Binder variants for Shroom family member 4

The target is Shroom family member 4 from Cyprininae, and the sequence used here may represent a single domain of the protein.

Target sequence: METVEQLVSFQHIHVQLNGGAPWGFTLKGGLEHGEPLIITKIEEGGKAAQCKKLRVGDELVNINGSALYGSRQEALILIKGSYRVLKIVVRRYADIQIC

The starting design is an 82-residue minibinder: GMEELLDKREKEFEEVMKKIKPSPEKEMYEKMFRHNLKILRNVIKDIDFYSKEQQEEFLEVMLEFVQTSEDMEEKMLKKQNQ

This is the structural model for those sequences.
Amino acid sequence: METVEQLVSFQHIHVQLNGGAPWGFTLKGGLEHGEPLIITKIEEGGKAAQCKKLRVGDELVNINGSALYGSRQEALILIKGSYRVLKIVVRRYADIQIC
Amino acid sequence: GMEELLDKREKEFEEVMKKIKPSPEKEMYEKMFRHNLKILRNVIKDIDFYSKEQQEEFLEVMLEFVQTSEDMEEKMLKKQNQ
């Protein structure tokens, strides 16, 4: 009997939002709870929705060139402290099955 | 103002940390608190360049940091005393 090995890989997606807050996405989780920072909502008609690159479930890993420690508060400070431009990197993974 | 609020929160943080036994959890919390305080202060240094609306939104973020850190420290004290 043969077993199927699973591979998991990550895709990093670089996004730039312009024009200042509000940016149009919501986060959950963070180091405070022992969890990754995850986009939980993308507001219809908002800047995040209009970029068409972000999805609910994406993990936030970098803001304005700074790799995050992963605190939710860290992310909020950096996002709200972004004047006209917000550059983020999110991690999105997919399961790849090898037979 | 904002600087005075953070100075008070930092003083309270230092006093609570004197009461908590060393542990990996304590070390992680201290690092997170000091990092977040540092980046908060960096934004506050330039706060006058932001619109009034952005200043108000940032005040909300700062108040959430204060409340969340107070709650975490309260939880740490409770856990230690069980």

The site centres on a target helix bearing polar Q73, charged E74 and K80, hydrophobic L76, I77 and L78, and tiny G81. Neighbouring target loops supply Y69, S71 and Y83. The binder faces this surface with its second and third helices and the loop between them.

Every structure and binding outcome here comes from computation rather than measurement. Each mutant is compared with the parent sequence, meaning the best design so far, and all changes are in the binder.

Which direction does binding move with N36V/Y50T/F58D? Prediction: Sharply downward. In the parent sequence, N36 lies against target E74 and I77, Y50 hydrogen-bonds to the backbone of target G81, and F58 covers target I77 and K80. The mutant cannot be placed reliably. A carboxylate beside hydrophobic I77 may be costly, but any of the three changes could contribute.

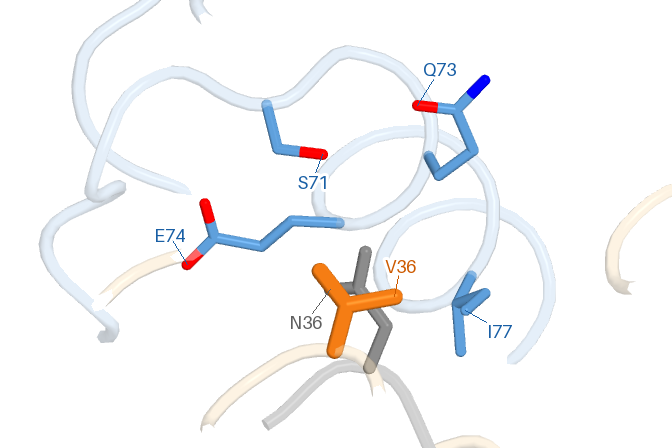
N36V is shown with target S71, Q73, E74 and I77, with the old side chain gray, the new one orange and target residues blue. Only one of the repeated predictions is pictured each time, with dashes for its possible hydrogen bonds; a bond that most other predictions lack is treated as absent in the text.

What does N36K do to the strength of the complex? Prediction: Weakens it greatly. The small amide on helix 2 sits against target E74 and I77, whereas the lysine mutant has no dependable bound structure. Opposite charges might seem a good match, but lysine may be poorly accommodated so near the target's isoleucine.

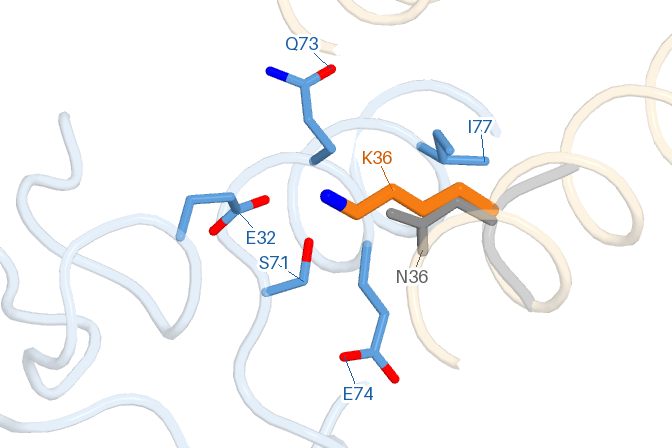
N36K is overlaid on the parent structure near target S71, Q73, E74 and I77.

Is complex formation with the target favoured or disfavoured by T68S? Prediction: Neither; formation is essentially unaffected. Threonine on helix 3 only grazes target Q73, while serine hydrogen-bonds to it. That bond may merely replace one with water, and the change is not kept.

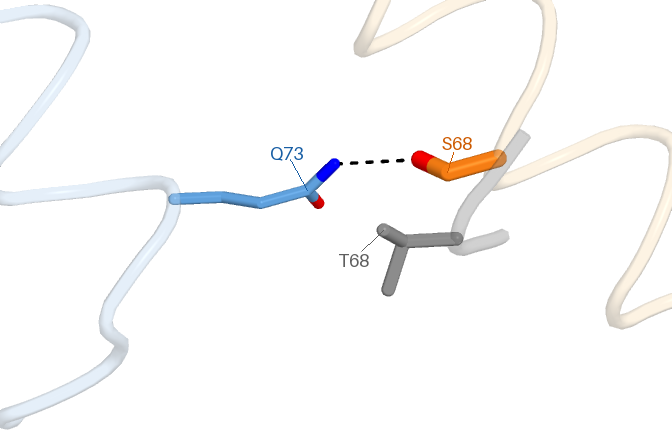
T68S is shown beside target Q73.

Will the target be bound less tightly after H35M? Prediction: Yes, far less tightly. H35, on helix 2, rests against target Y69 and E74 and hydrogen-bonds to the glutamate. Methionine offers bulk without a ring or a hydrogen-bond donor, which may be why no convincing complex emerges.

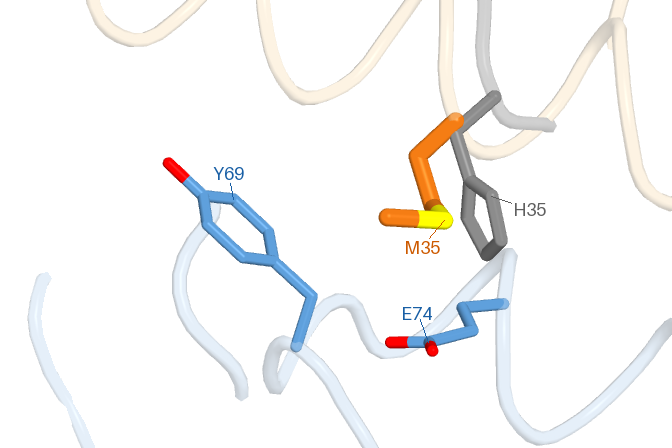
H35M is shown with target Y69 and E74.

Which direction does binding move with H35S/V61W/F65L? Prediction: Steeply downward. Besides removing the histidine, this alters two helix 3 residues: V61, nestled against target L76, I77 and K80, and F65, whose backbone hydrogen-bonds to target Q73. The new arrangement is uncertain. Tryptophan may overfill the valine's space, though its effect cannot be separated from the others.

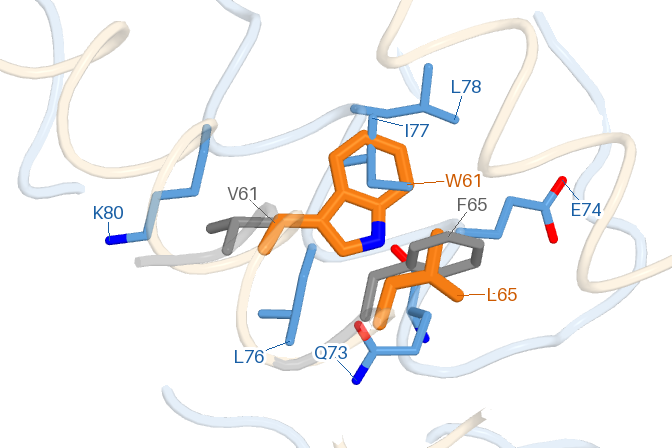
V61W and F65L are overlaid on the parent structure near target Q73, L76, I77 and K80.

What does H35K do to the strength of the complex? Prediction: Weakens it. Lysine could in principle pair with target E74, yet the mutant has no well-defined placement. Positive charge alone seems a poor substitute for a ring that both bonds to E74 and leans on target Y69.

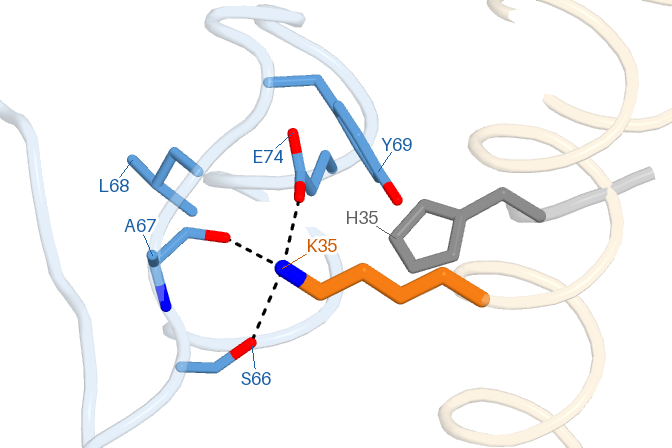
H35K is shown with target A67, Y69 and E74.

Is complex formation favoured or disfavoured by Y50F? Prediction: Favoured. Removing the hydroxyl from this loop residue sacrifices its hydrogen bond to the backbone of target G81, but the ring now lies against target Y83 as well as G81. Aromatic contact appears to be worth more here than the polar bond. Y50F joins the parent sequence.

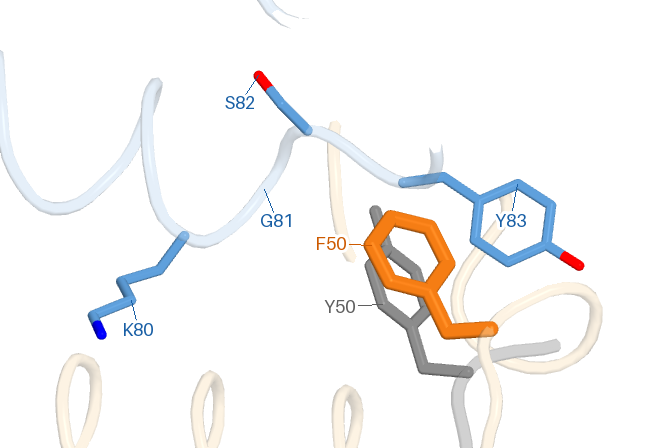
Y50F is shown with target K80, G81, S82 and Y83.

Will the target be bound less tightly after H35R/N36E/Q54E? Prediction: Yes, less tightly. R35 forms a salt bridge with target E74 and bonds to the backbone of target A67, while E36 bonds to target Q73 but leaves E74. On helix 3, E54 loses the glutamine's bond to the target Y83 backbone.

Elsewhere, binder M32 and F49 gain contact with target Y69 and Y83 respectively, while I39 parts from target E74 and F58 from target I77. The gains apparently fail to repay the losses, though no single change can be blamed.

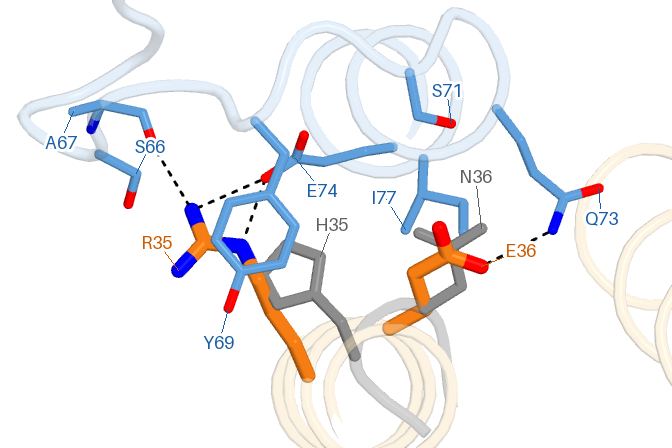
H35R and N36E are shown with target A67, Y69, Q73, E74 and I77.

Which direction does binding move with E64D? Prediction: Nowhere; it stays about flat. In the current parent sequence, this helix 3 glutamate only brushes target R72, Q73 and L76. The shorter aspartate keeps the charge and hydrogen-bonds to Q73, perhaps too peripherally to matter. E64 stays.

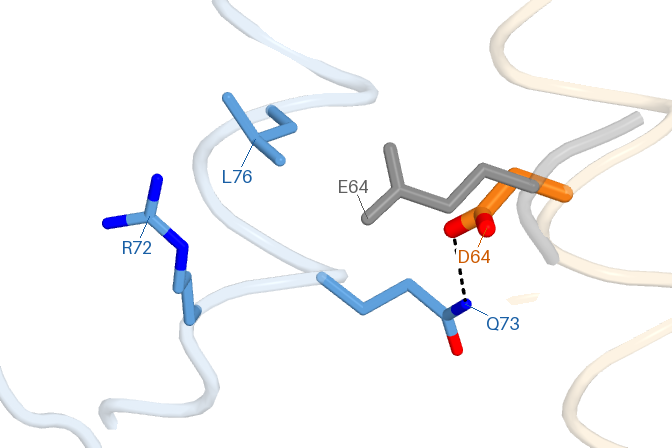
E64D is shown with target R72, Q73 and L76.

What does F65R do to the strength of the complex? Prediction: Weakens it severely. F65 makes only glancing contact with target Q73, so its contacts do not explain why the mutant lacks a reliable bound position. Possibly the ring supports the binder's own helices in a way charged arginine cannot.

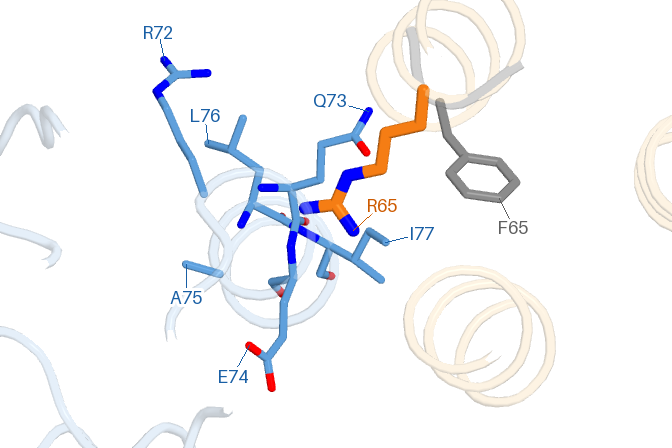
F65R is overlaid on the parent structure beside target residues R72 to I77.

Is complex formation favoured or disfavoured by I39L? Prediction: Favoured. Isoleucine on helix 2 touches target E74, I77 and L78. Leucine keeps only L78, while binder M32 gains contact with target Y69. Moving the side chain's branch point may let the helix settle more comfortably, although the contacts alone do not establish this. I39L is carried forward alongside Y50F.

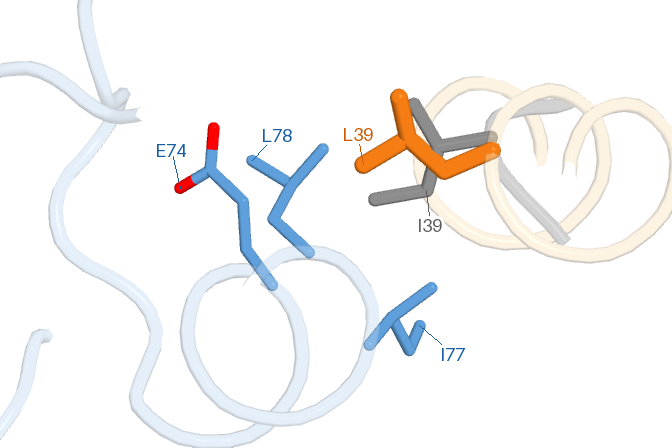
I39L is shown with target E74, I77 and L78.

Will the target be bound less tightly after T68Y? Prediction: No, about equally tightly. Tyrosine reaches target E32 and Q73, where threonine scarcely meets Q73. Binder N36 and L39 pick up target E74, but M32 loses target Y69 and F49 loses its backbone bond to target Y83. These and other shifts may cancel, and T68 stays.

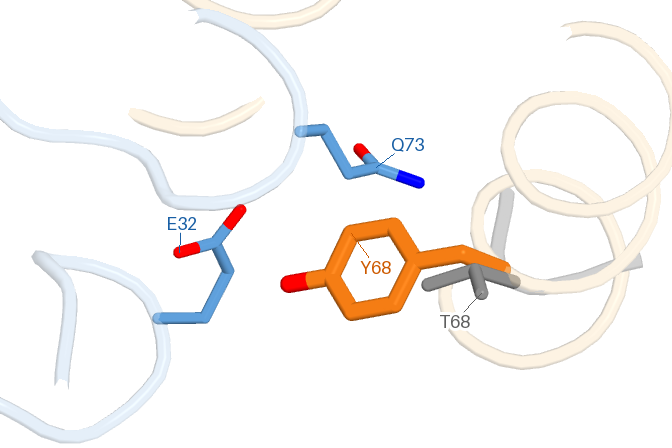
T68Y is shown with target E32 and Q73.

Which direction does binding move with L40P? Prediction: Downward. Proline touches target I77 as leucine does, but binder N36 slips from I77 toward target S71 and E74, and M32 trades target Y69 for S71. Proline lacks the backbone hydrogen that helps hold a helix together, so distortion of helix 2 is a plausible cause.

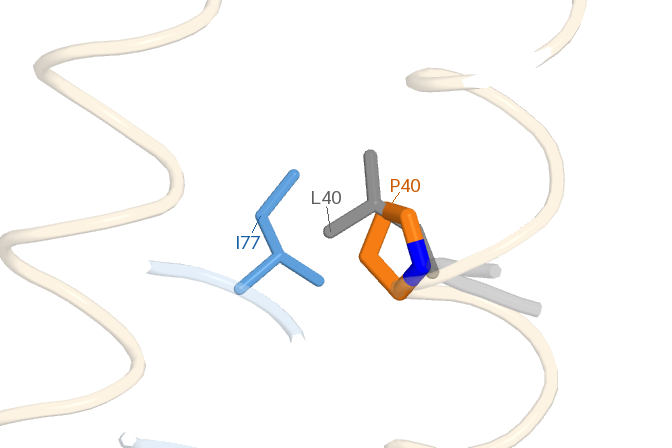
L40P is shown beside target I77.

What does F58N do to the strength of the complex? Prediction: Weakens it. The ring on helix 3 spans target I77, K80 and G81, whereas asparagine reaches only K80. A small polar amide probably leaves this largely nonpolar patch poorly covered.

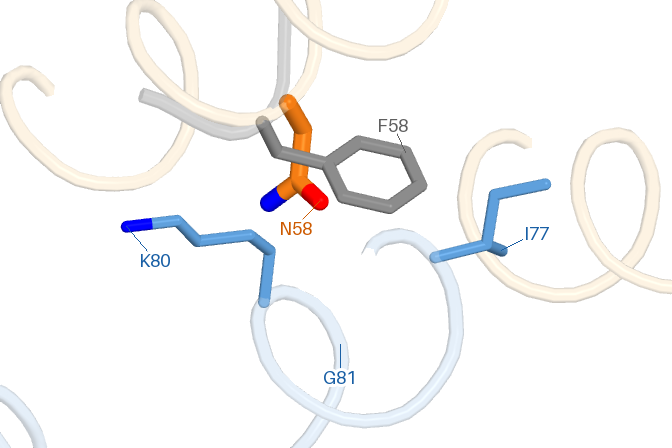
F58N is shown with target I77, K80 and G81.

Is complex formation favoured or disfavoured by K31M/E64Q/F65H? Prediction: Strongly disfavoured. In the parent sequence, K31 on helix 2 lies along target Y69, E64 skims the site's edge, and F65 now rests on target Q73. The mutant gives no trustworthy geometry. Losing F65 is a reasonable suspect given F65R, but its share is not isolated.

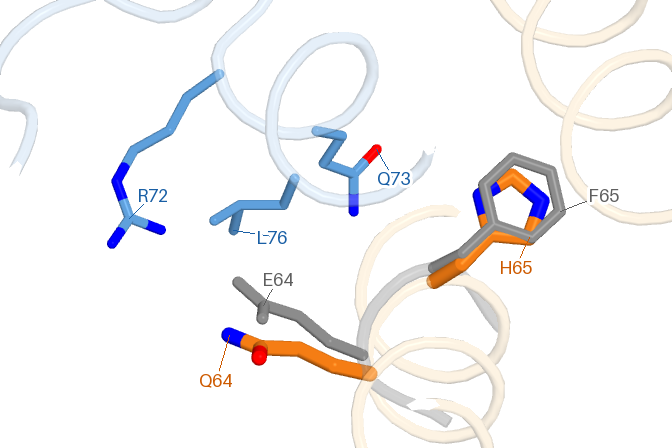
E64Q and F65H are overlaid on the parent structure near target R72, Q73 and L76.

Will the target be bound less tightly after H35D/L39M/F58L? Prediction: Yes, much less tightly. The original residues engage target Y69, E74 and the stretch around I77 and L78, and where their replacements sit is unresolved. Aspartate could repel E74, and leucine may cover less than phenylalanine, but the three effects are entangled.

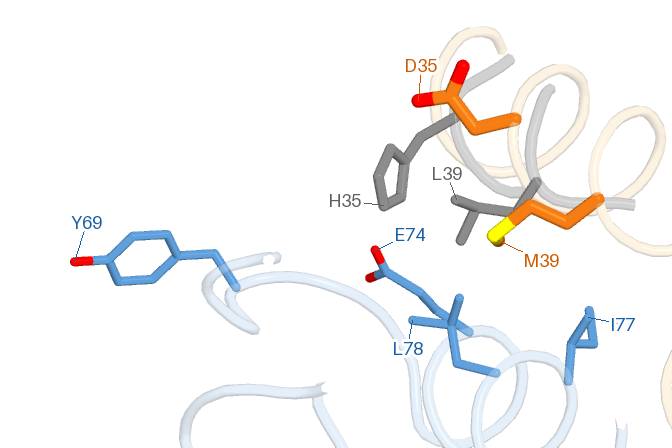
L39M and H35D are shown with target Y69, E74, I77 and L78.

Which direction does binding move with L39H/E64M/F65S? Prediction: Far downward. H39 keeps target L78 and adds E74, M64 remains marginal, and S65 still meets target Q73. However, unchanged binder H35 loses target Y69, and F58 loses target I77. Together the changes may unsettle packing well beyond their own positions.

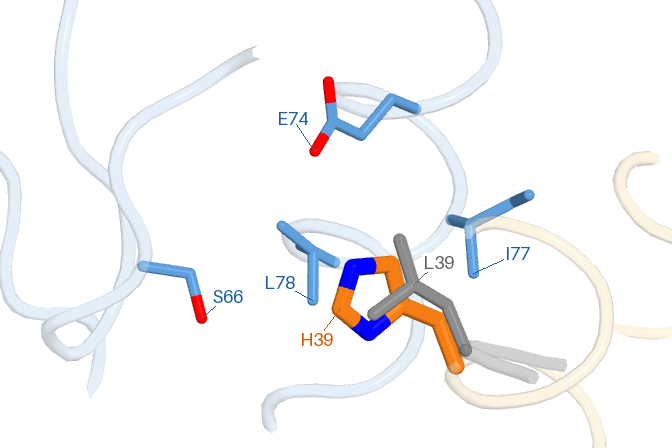
L39H is shown with target S66, E74, I77 and L78.

What does E64D do to the strength of the complex now that the parent sequence carries I39L? Prediction: Nothing notable. Aspartate again turns a faint contact into a hydrogen bond with target Q73, and binder L39 gains target E74. The bond still seems to add little, and the change is left out.

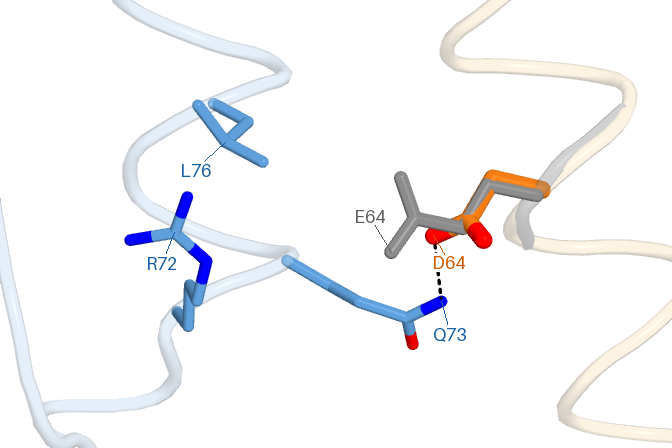
E64D is shown beside target R72, Q73 and L76.

Is complex formation favoured or disfavoured by N36H/L40V/T68Q? Prediction: Favoured. Where N36 rests only on target I77, H36 also lies against target Q73 and E74 and hydrogen-bonds to S71 and Q73. The smaller V40 retains target I77, and the longer Q68 bonds to target Q73. Binder L39 and Q54 gain packing against target E74 and Y83 respectively, while F49 loses its backbone bond to Y83.

Histidine's flat, polar ring plausibly suits this boundary between polar and hydrophobic surface, but the credit belongs to the three changes jointly. All are carried forward.

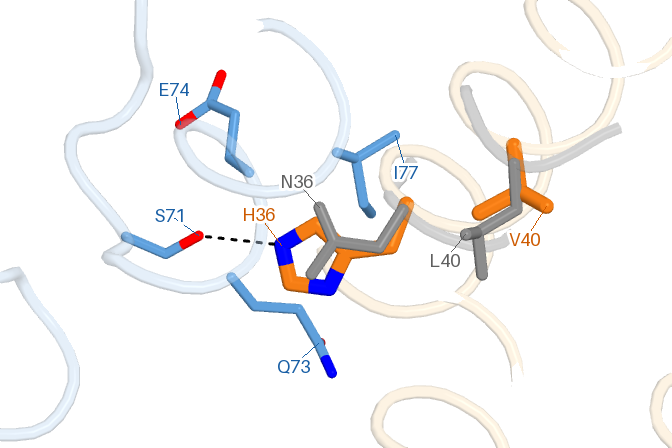
N36H and L40V are shown with target S71, Q73, E74 and I77.

The best design overall carries N36H/I39L/L40V/Y50F/T68Q and is predicted to bind far better than the starting design.

Its sequence: GMEELLDKREKEFEEVMKKIKPSPEKEMYEKMFRHHLKLVRNVIKDIDFFSKEQQEEFLEVMLEFVQQSEDMEEKMLKKQNQ

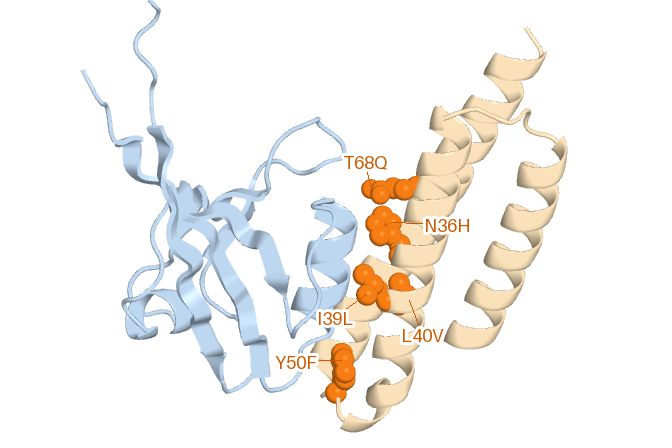
The whole final complex is shown with the target pale blue, the binder pale orange and the side chains that differ from the start as orange spheres.

What, then, does this target want from a binder? The predictions favour hydrophobic cover along its helix: binder L39 on target L78, V40 on I77, F58 across I77, K80 and G81, and compact V61 against L76, I77 and K80. In the binder's loop, they prefer phenylalanine to tyrosine at 50, beside target G81 and Y83.

At the polar end, they favour histidine at binder position 35, against target Y69 and E74. Histidine at 36, bonding to target S71 and Q73, also fares well, at least in company with V40 and Q68. Binder F65 appears worth keeping despite its modest contact.

The predictions argue against methionine or lysine at 35, lysine at 36, proline at 40, asparagine at 58 and arginine at 65. An extra hydrogen bond to target Q73 from position 64 or 68 does little in the single changes tried, so the fit of the central side chains seems to deserve attention first.